Scientist: The target is a halobacterial output domain-containing protein from Haloarcula, possibly just one domain of it: MTPQPTVGEIVAITTIDSDPLLLVCHLHDDHVTGVLLADFPTELLRRLQASDPDTATRRQLAQALGRADDRMTFTVPHTDYALVERDSSRPNPFEGETD

The starting binder is a nanobody, numbered sequentially rather than by an antibody scheme: QVQLQESGGGLVQAGGSLRLSCAASGSSSSMNYGGWYRQAPGKQREFVAISIGGDNYYAGSVKGRFTISRDNAKNTVYLQMNSLEPEDTAVYYCNVKIDRTEYWGQGTQVTVSA

Co-folded model of the target and the binder:
Amino acid sequence: MTPQPTVGEIVAITTIDSDPLLLVCHLHDDHVTGVLLADFPTELLRRLQASDPDTATRRQLAQALGRADDRMTFTVPHTDYALVERDSSRPNPFEGETD
Amino acid sequence: QVQLQESGGGLVQAGGSLRLSCAASGSSSSMNYGGWYRQAPGKQREFVAISIGGDNYYAGSVKGRFTISRDNAKNTVYLQMNSLEPEDTAVYYCNVKIDRTEYWGQGTQVTVSA
């Protein structure tokens, strides 16, 4: 079992064909829940594309999506995904104390 | 109608490099995201890299060796593959999202000989 992700990070679900990518919305003791990137609304993807320095926006968005629409959320045991590694000299926008 | 054109695959010796390209035509809209997956014989298709939100993400097995990039003006996503190993042998698939629709390429073979 690899280290757990934070809310707003992306993980790859390894037990489903084509490793669909999940934006993590909630962390639980034995699983995460989140929204598949393929299901993400276009306008919210556009916000993620923008050069937005406010990492709290991504965390708040992930939290709101996880609460507002359980039909869009996907539950994945910690054994069933892999962390993906962000290639940036910038801090991960969903880790640390940035708001 | 959106069409994806993949190119850049082939046979290379271990330690070598290849650059894959995937150009989307038939839409005036830019990619929301673009990425690469791969499938080796007898295995599931697996994630390799994705470019989204100004950030690039990689599977741990390729981090530091592969670099994803894209050119929004050309609606094209690239994968620069360095330090190739026989374990990288697979069919590589481009995956892009434009507007509300996800598209997959037909795949390009990459073969890395020892």
């Amino acid at each position: 079992m690899t280290p757990q992700p934070t809310v707003g990070e992306i993980v790859a679900i390894t037990t489903i064909d084509s490793d669909p990518l999940l934006l993590v919305c909630h962390l639980h003791d034995d699983h995460v829940t989140g929204v598949l990137l393929a299901d993400f609304p276009t306008e919210l993807l556009r916000r993620l594309q923008a050069s937005d320095p406010d990492t709290a926006t991504r965390r708040q968005l992930a939290q709101a999506l996880g609460r507002a629409d359980d039909r869009m959320t996907f539950t994945v045991p910690h054994t069933d995904y892999a962390l993906v590694e962000r290639d940036s000299s910038r801090p991960n926008p969903f880790e640390g104390e940035t708001d | 109608q959106v069409q994806l054109q993949e190119s850049g695959g082939g046979l290379v010796q271990a330690g070598g490099s290849l650059r894959l390209s995937c150009a989307a035509s038939g839409s005036s809209s830019s990619m929301n995201y673009g990425g690469w997956y791969r499938q080796a014989p007898g295995k599931q298709r697996e994630f390799v890299a994705i470019s989204i939100g100004g950030d690039n993400y990689y599977a741990g097995s390729v981090k530091g060796r592969f670099t994803i990039s894209r050119d929004n003006a050309k609606n094209t996503v690239y994968l620069q593959m360095n330090s190739l190993e026989p374990e990288d042998t697979a069919v590589y698939y481009c995956n892009v999202k434009i507007d509300r629709t996800e598209y997959w390429g037909q795949g390009t073979q990459v073969t890395v000989s020892a």

Where does it sit?

Colleague: It spans the target's helical residues around Leu37 and Leu45, strand residues including Ile10, Leu21 and Glu85 to Asp87, and the loop at Ser18 and Asp19. Structures and outcomes here all come from computer prediction, not from an assay. Each step mutates the template, the best binder so far, which changes only when a variant beats it.

Scientist: The binder's CDR2 has Gly54 grazing target Gln49 and Arg90, and Asp55 forming salt bridges with Arg58, Arg86 and Arg90. If I introduce serine in place of Gly54 and tyrosine in place of Asp55, does binding go down?

Colleague: Yes, it is predicted to drop, and the variant has no reliable pose. Removing a negative charge from among three arginines is a plausible cause, but the two mutations can't be separated.

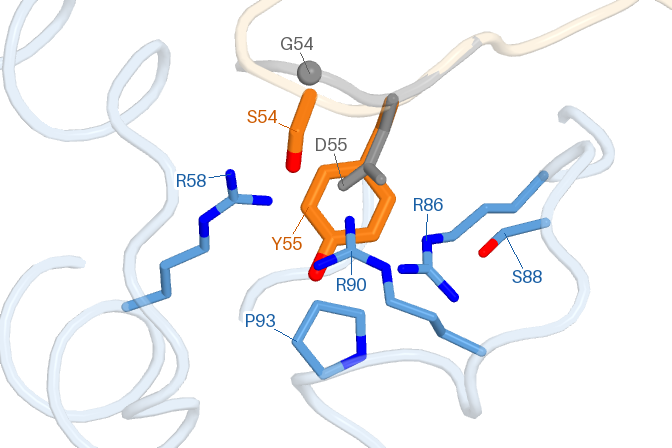
Ser54 and Tyr55 are overlaid on the template's pose by target Arg58, Arg86 and Arg90, with old side chains gray, new ones orange and target residues blue. In every panel, a dashed line is a polar contact in that particular model; some don't hold up in repeat predictions, and the text doesn't count them.

Scientist: Met31, in CDR1, only brushes target Gln49. With isoleucine in place of Met31, how well does this binder bind?

Colleague: Probably far less well than before. Its modelled placement becomes uncertain, which so faint a contact doesn't explain.

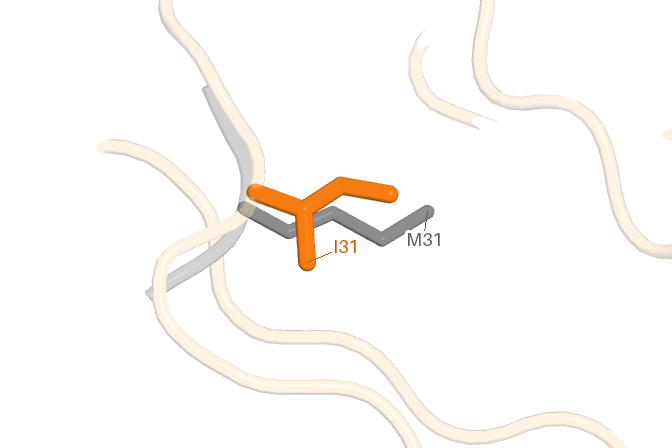
Isoleucine replacing Met31 is overlaid on the template's pose, with no target residue near enough to draw.

Scientist: Tyr57, in CDR2, rests against target Ile10, Val84 and Arg86. How does binding shift, if at all, with tryptophan in place of Tyr57?

Colleague: It shifts downward in the prediction, with no dependable pose. The larger double ring may not fit where tyrosine does.

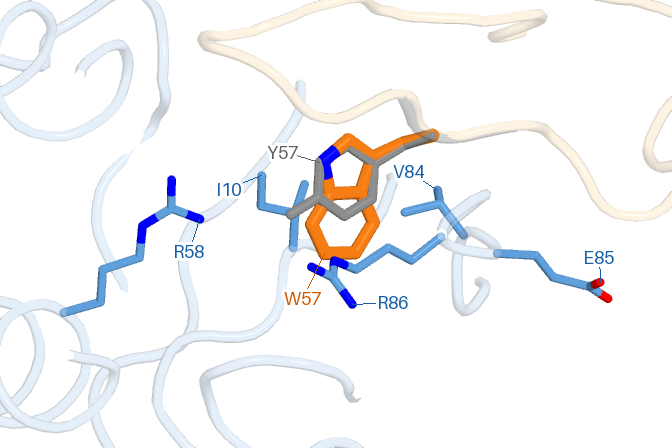
Tryptophan replacing Tyr57 is overlaid near target Ile10, Val84 and Arg86.

Scientist: Ile50, also in CDR2, lies against target Leu21. Good or bad for binding: phenylalanine in place of Ile50?

Colleague: Bad, as modelled, and the docking is unsettled. Both side chains are hydrophobic, so the trouble is presumably the ring's size or shape.

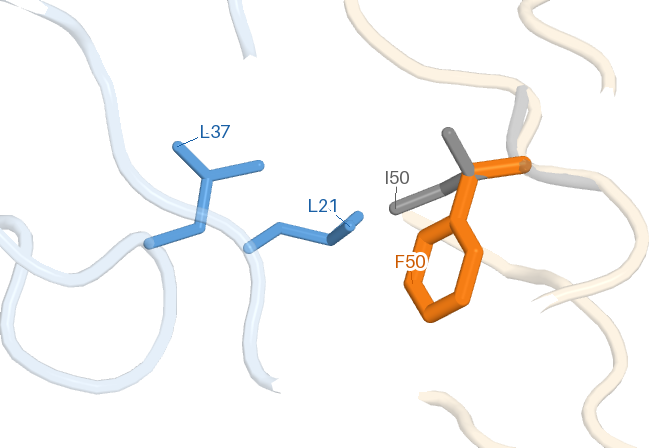
Phenylalanine replacing Ile50 is overlaid near target Leu21 and Leu37.

Scientist: Tyr33, in CDR1, leans on target Leu37. Give a verdict on glutamine in place of Tyr33: tighter, looser or the same?

Colleague: Much looser, by prediction, with no trustworthy arrangement. A flexible polar amide probably covers a leucine poorly compared with an aromatic ring.

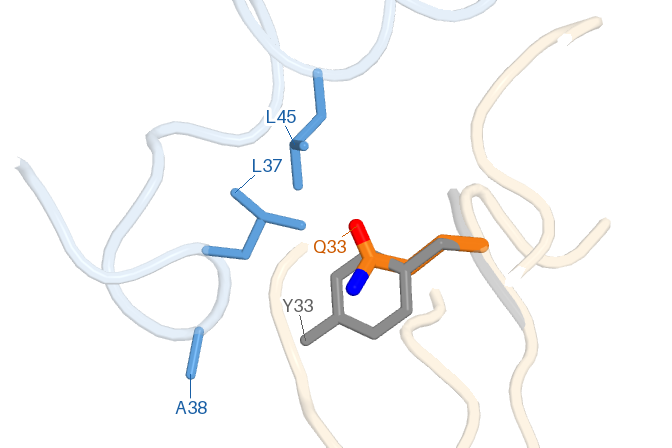
Glutamine replacing Tyr33 is overlaid near target Leu37, Ala38 and Leu45.

Scientist: Asn56, in CDR2, makes a backbone-to-backbone hydrogen bond with target Asp87. Is leucine in place of Asn56 a gain or a loss?

Colleague: Seemingly a loss in computed binding, and the pose is uncertain. Leucine has the same backbone atoms, so perhaps a greasy side chain is ill suited beside the charged aspartate.

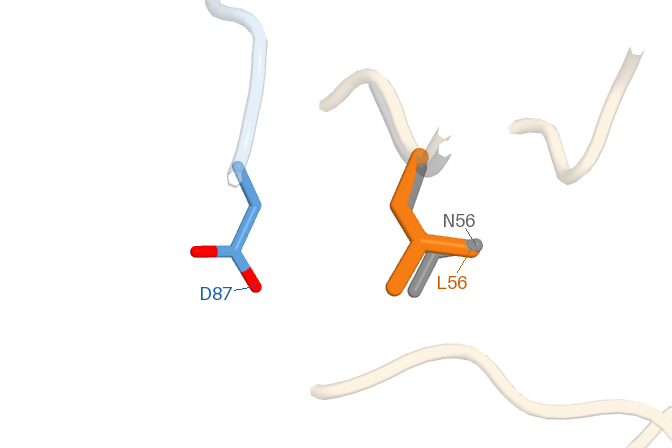
Leucine replacing Asn56 is overlaid beside target Asp87.

Scientist: If I introduce phenylalanine in place of Asn56, at that same backbone link to Asp87, does binding go down?

Colleague: Yes, it is expected to drop, again without a settled pose. Two differently shaped hydrophobic residues faring worse suggests a preference for polarity.

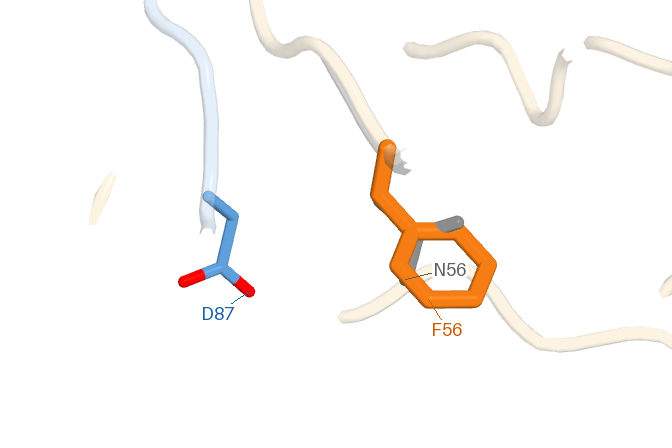
Phenylalanine replacing Asn56 is overlaid beside target Asp87.

Scientist: The backbone of Gly53, in CDR2, hydrogen-bonds to target Arg58, while Glu102, in CDR3, skims Ala38. With arginine in place of Gly53 and glycine in place of Glu102, how well does it bind?

Colleague: Probably far less well, with no clear modelled pose. A long, positive side chain could crowd the site or repel the target's arginines, but the Glu102 mutation may also contribute.

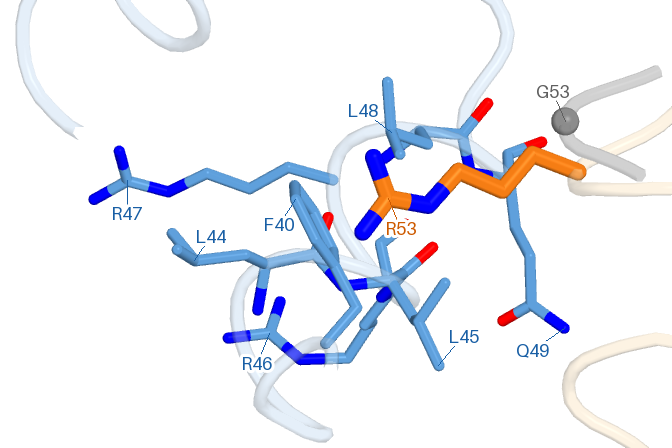
Arginine replacing Gly53 is overlaid near target Phe40 and Leu44 through Gln49.

Scientist: How does binding shift with aspartate in place of Gly53, the residue bonded to target Arg58?

Colleague: It hardly shifts in the prediction, so the template keeps glycine. Asp53 settles against target Gln49, but the Arg58 bond goes, as does binder Ile52's contact with target Leu37. Gains and losses may cancel.

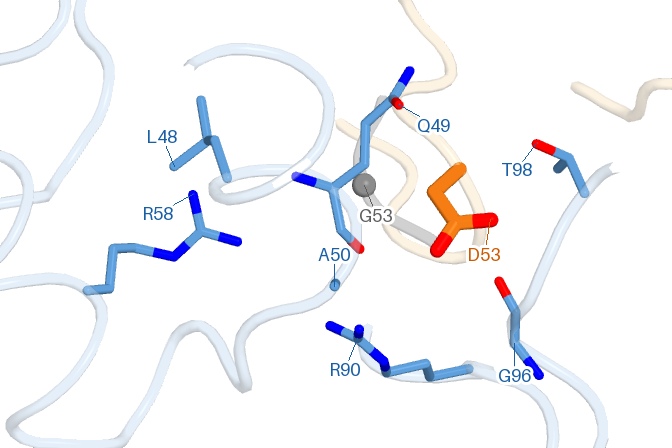
Aspartate replaces Gly53 near target Leu48, Gln49, Arg58 and Arg90.

Scientist: Back to Tyr57, lying on target Ile10, Val84 and Arg86. Good or bad: aspartate in place of Tyr57?

Colleague: Very bad for predicted binding, and no convincing pose emerges. Although Arg86 offers an opposite charge, aspartate likely leaves the two hydrophobic residues uncovered. Together with the tryptophan result, this suggests a tyrosine-sized ring suits the spot.

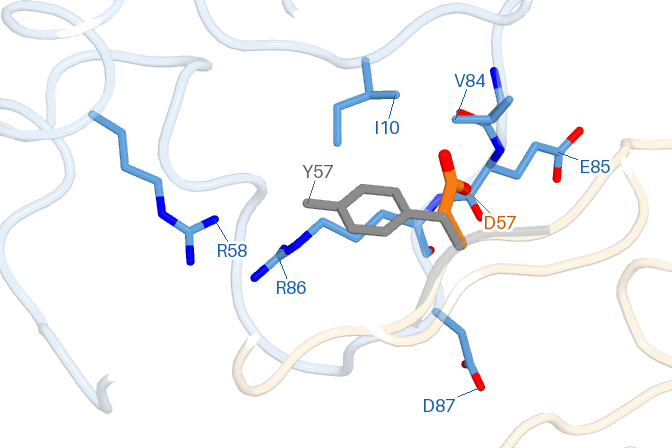
Aspartate replacing Tyr57 is overlaid near target Ile10, Val84 and Arg86.

Scientist: Arg100, in CDR3, just reaches target Thr42. What's the verdict on tyrosine in place of Arg100?

Colleague: Tighter, as computed, so Tyr100 joins the template. It sits against Thr42, and elsewhere binder Asp55 gains packing and a hydrogen bond with target Ser88. A flat ring may offer the threonine a steadier surface than a mobile arginine does.

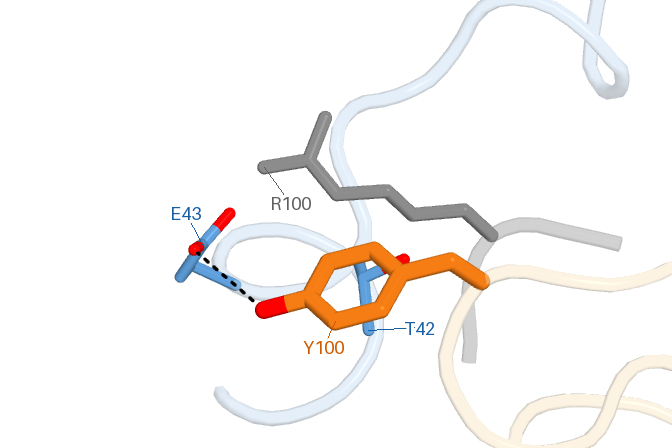
Tyrosine replaces Arg100 beside target Thr42 and Glu43.

Scientist: In this template, Met31's backbone hydrogen-bonds to target Gln49. Is isoleucine in place of Met31 a gain or a loss here?

Colleague: Seemingly a gain in predicted binding, and Ile31 is carried forward. The backbone bond stays, so contacts don't explain it. The same mutation fared far worse before Tyr100 arrived, which suggests its effect depends on the rest of the binder.

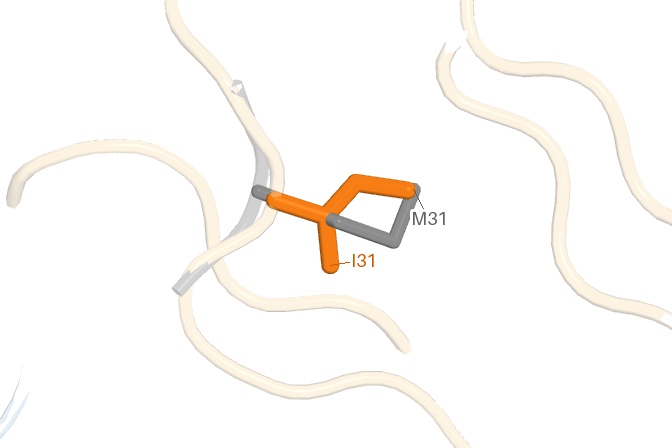
Isoleucine replaces Met31, with no target residue close enough to show.

Scientist: Gly53 now lightly touches target Leu48, Gln49 and Arg90. If I introduce glutamate in place of Gly53, does binding go down?

Colleague: Yes, the prediction drops sharply. Glu53 does contact Leu48 and Gln49 and forms a salt bridge with target Arg58. Binder Asp55 and Tyr57 also bond to Arg58, and binder Lys97 to the backbone of target Leu37. But Asp55 loses its hold on target Ser88. A side chain longer than aspartate may push the loop out of place, despite the added contacts.

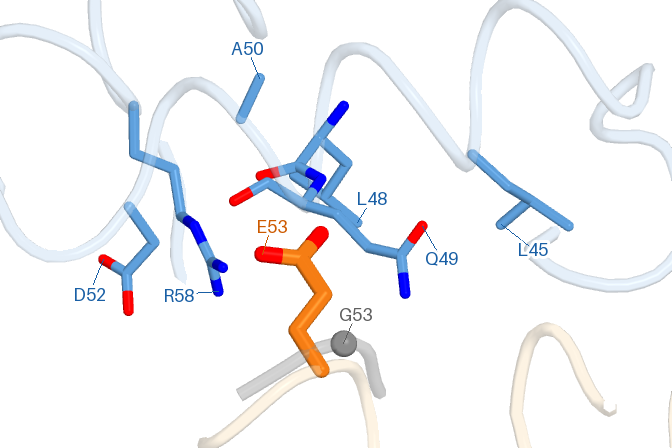
Glutamate replaces Gly53 near target Leu48, Gln49 and Arg58.

Scientist: In CDR1, Ser28 has no lasting target contact, and Asn32 rests on target Leu45. With isoleucine in place of Ser28 and leucine in place of Asn32, how well does it bind?

Colleague: Probably better than before, as modelled, and both enter the template. Ile28 still has no consistent partner. Leu32 lies against target Leu45, Arg46 and Gln49, with a backbone hydrogen bond to Gln49. That looks like useful hydrophobic packing, though this step alone can't assign credit.

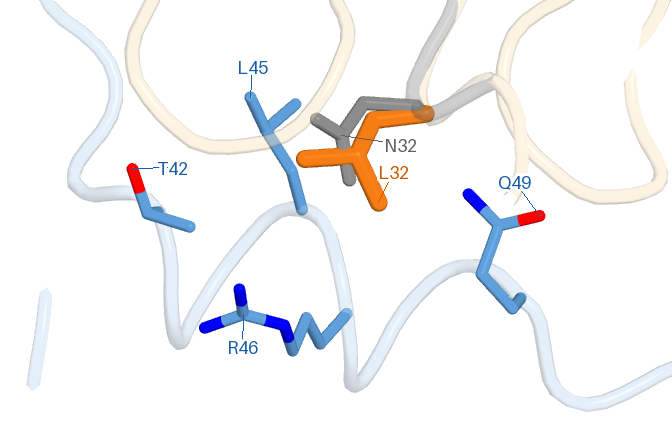
Leucine replaces Asn32 among target Thr42, Leu45, Arg46 and Gln49.

Scientist: How does binding shift with asparagine in place of Leu32, the residue covering those three, while Ile28 stays?

Colleague: It shifts far downward in the prediction, so Leu32 remains. Asn32 keeps Leu45 and the backbone bond but no longer lies against Arg46 or Gln49. Binder Gly54 and Asp55 also lose contacts with target Ser88, while Asp55 and Lys97 pick up others. This isolates position 32: leucine probably suits both Leu45 and the nonpolar stems of Arg46 and Gln49.

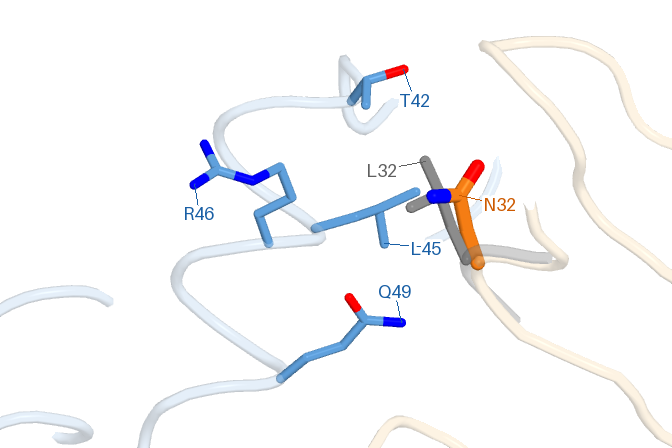
Asparagine replaces Leu32 among target Thr42, Leu45, Arg46 and Gln49.

Scientist: Asn56 still pairs backbones with target Asp87. Good or bad: histidine in place of Asn56?

Colleague: Neither, by prediction, so asparagine stays. His56 keeps the backbone bond. A polar ring being tolerated fits a preference for polarity, although leucine and phenylalanine were tried on an earlier template.

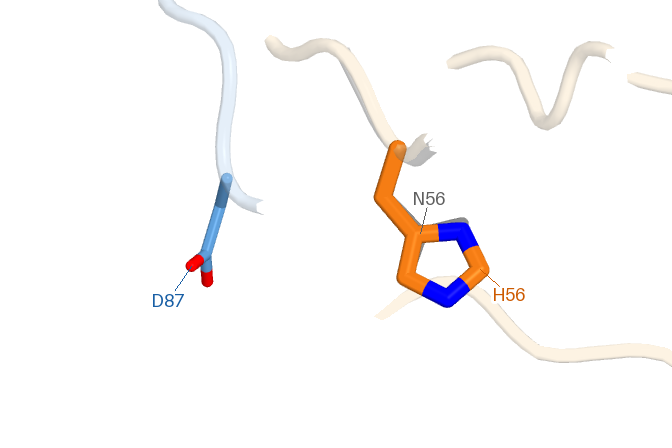
Histidine replaces Asn56 beside target Asp87.

Scientist: Gly53 still grazes target Leu48, Gln49 and Arg90. What's the verdict on isoleucine in place of Gly53?

Colleague: Looser, as computed. Ile53 nestles against target Phe40, Leu48 and Phe94, and its backbone bonds to Arg58 and Arg90. Yet three binder contacts vanish: Tyr33 with target Leu37, Gly54 with Ser88, and Lys63's salt bridge with Glu85. As with glutamate, making room for the side chain may disturb the wider interface.

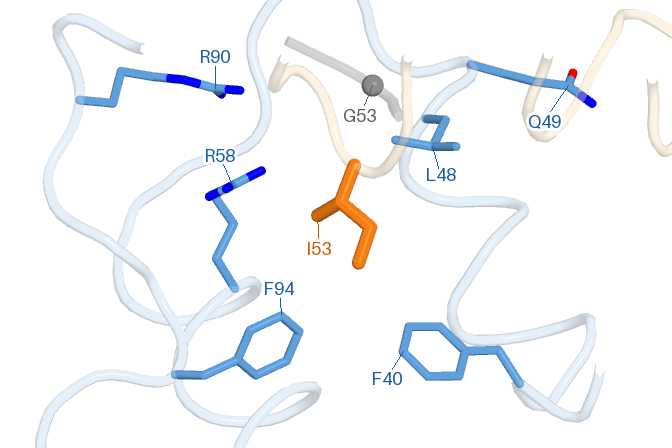
Isoleucine replaces Gly53 near target Phe40, Leu48, Arg58, Arg90 and Phe94.

Scientist: Which design comes out best overall?

Colleague: The template carrying Ile28, Ile31, Leu32 and Tyr100, which is predicted to bind far better than the start, with a confidently modelled interface: QVQLQESGGGLVQAGGSLRLSCAASGSISSILYGGWYRQAPGKQREFVAISIGGDNYYAGSVKGRFTISRDNAKNTVYLQMNSLEPEDTAVYYCNVKIDYTEYWGQGTQVTVSA

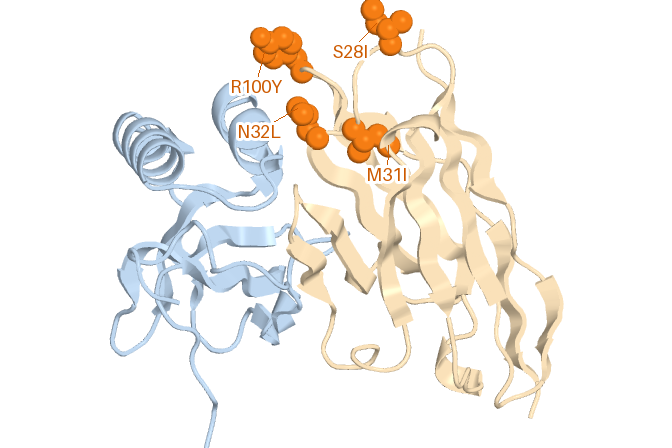
The final complex shows the target in pale blue, the binder in pale orange and the side chains that differ from the start as orange spheres.

Scientist: So what does this target want from a binder?

Colleague: On the helical side, the predictions favor nonpolar coverage: binder Leu32 over target Leu45, Arg46 and Gln49, aromatic Tyr33 over Leu37 and Leu45, and Tyr100 on Thr42. Ile31 is favored only in context, and Ile28's contribution is unknown.

In CDR2, they favor aliphatic Ile50 on target Leu21, Tyr57 across Ile10, Val84 and Arg86, a small residue at 53 and a polar one at 56. Asp55 bridges target Arg86 and Arg90, though it was never changed alone. Binder Asn56 and Tyr58 pair backbones with the target's strand at Asp87 and Glu85. The unmutated framework supports the modelled interface, with Arg45 and Phe47 at the target's Ser18 and Asp19 loop, and Lys63 paired with target Glu85.

The predictions disfavor small polar replacements at binder positions 32, 33 and 57, larger rings at 50 and 57, hydrophobic residues at 56, and bulk at 53, where new contacts come at the expense of existing ones.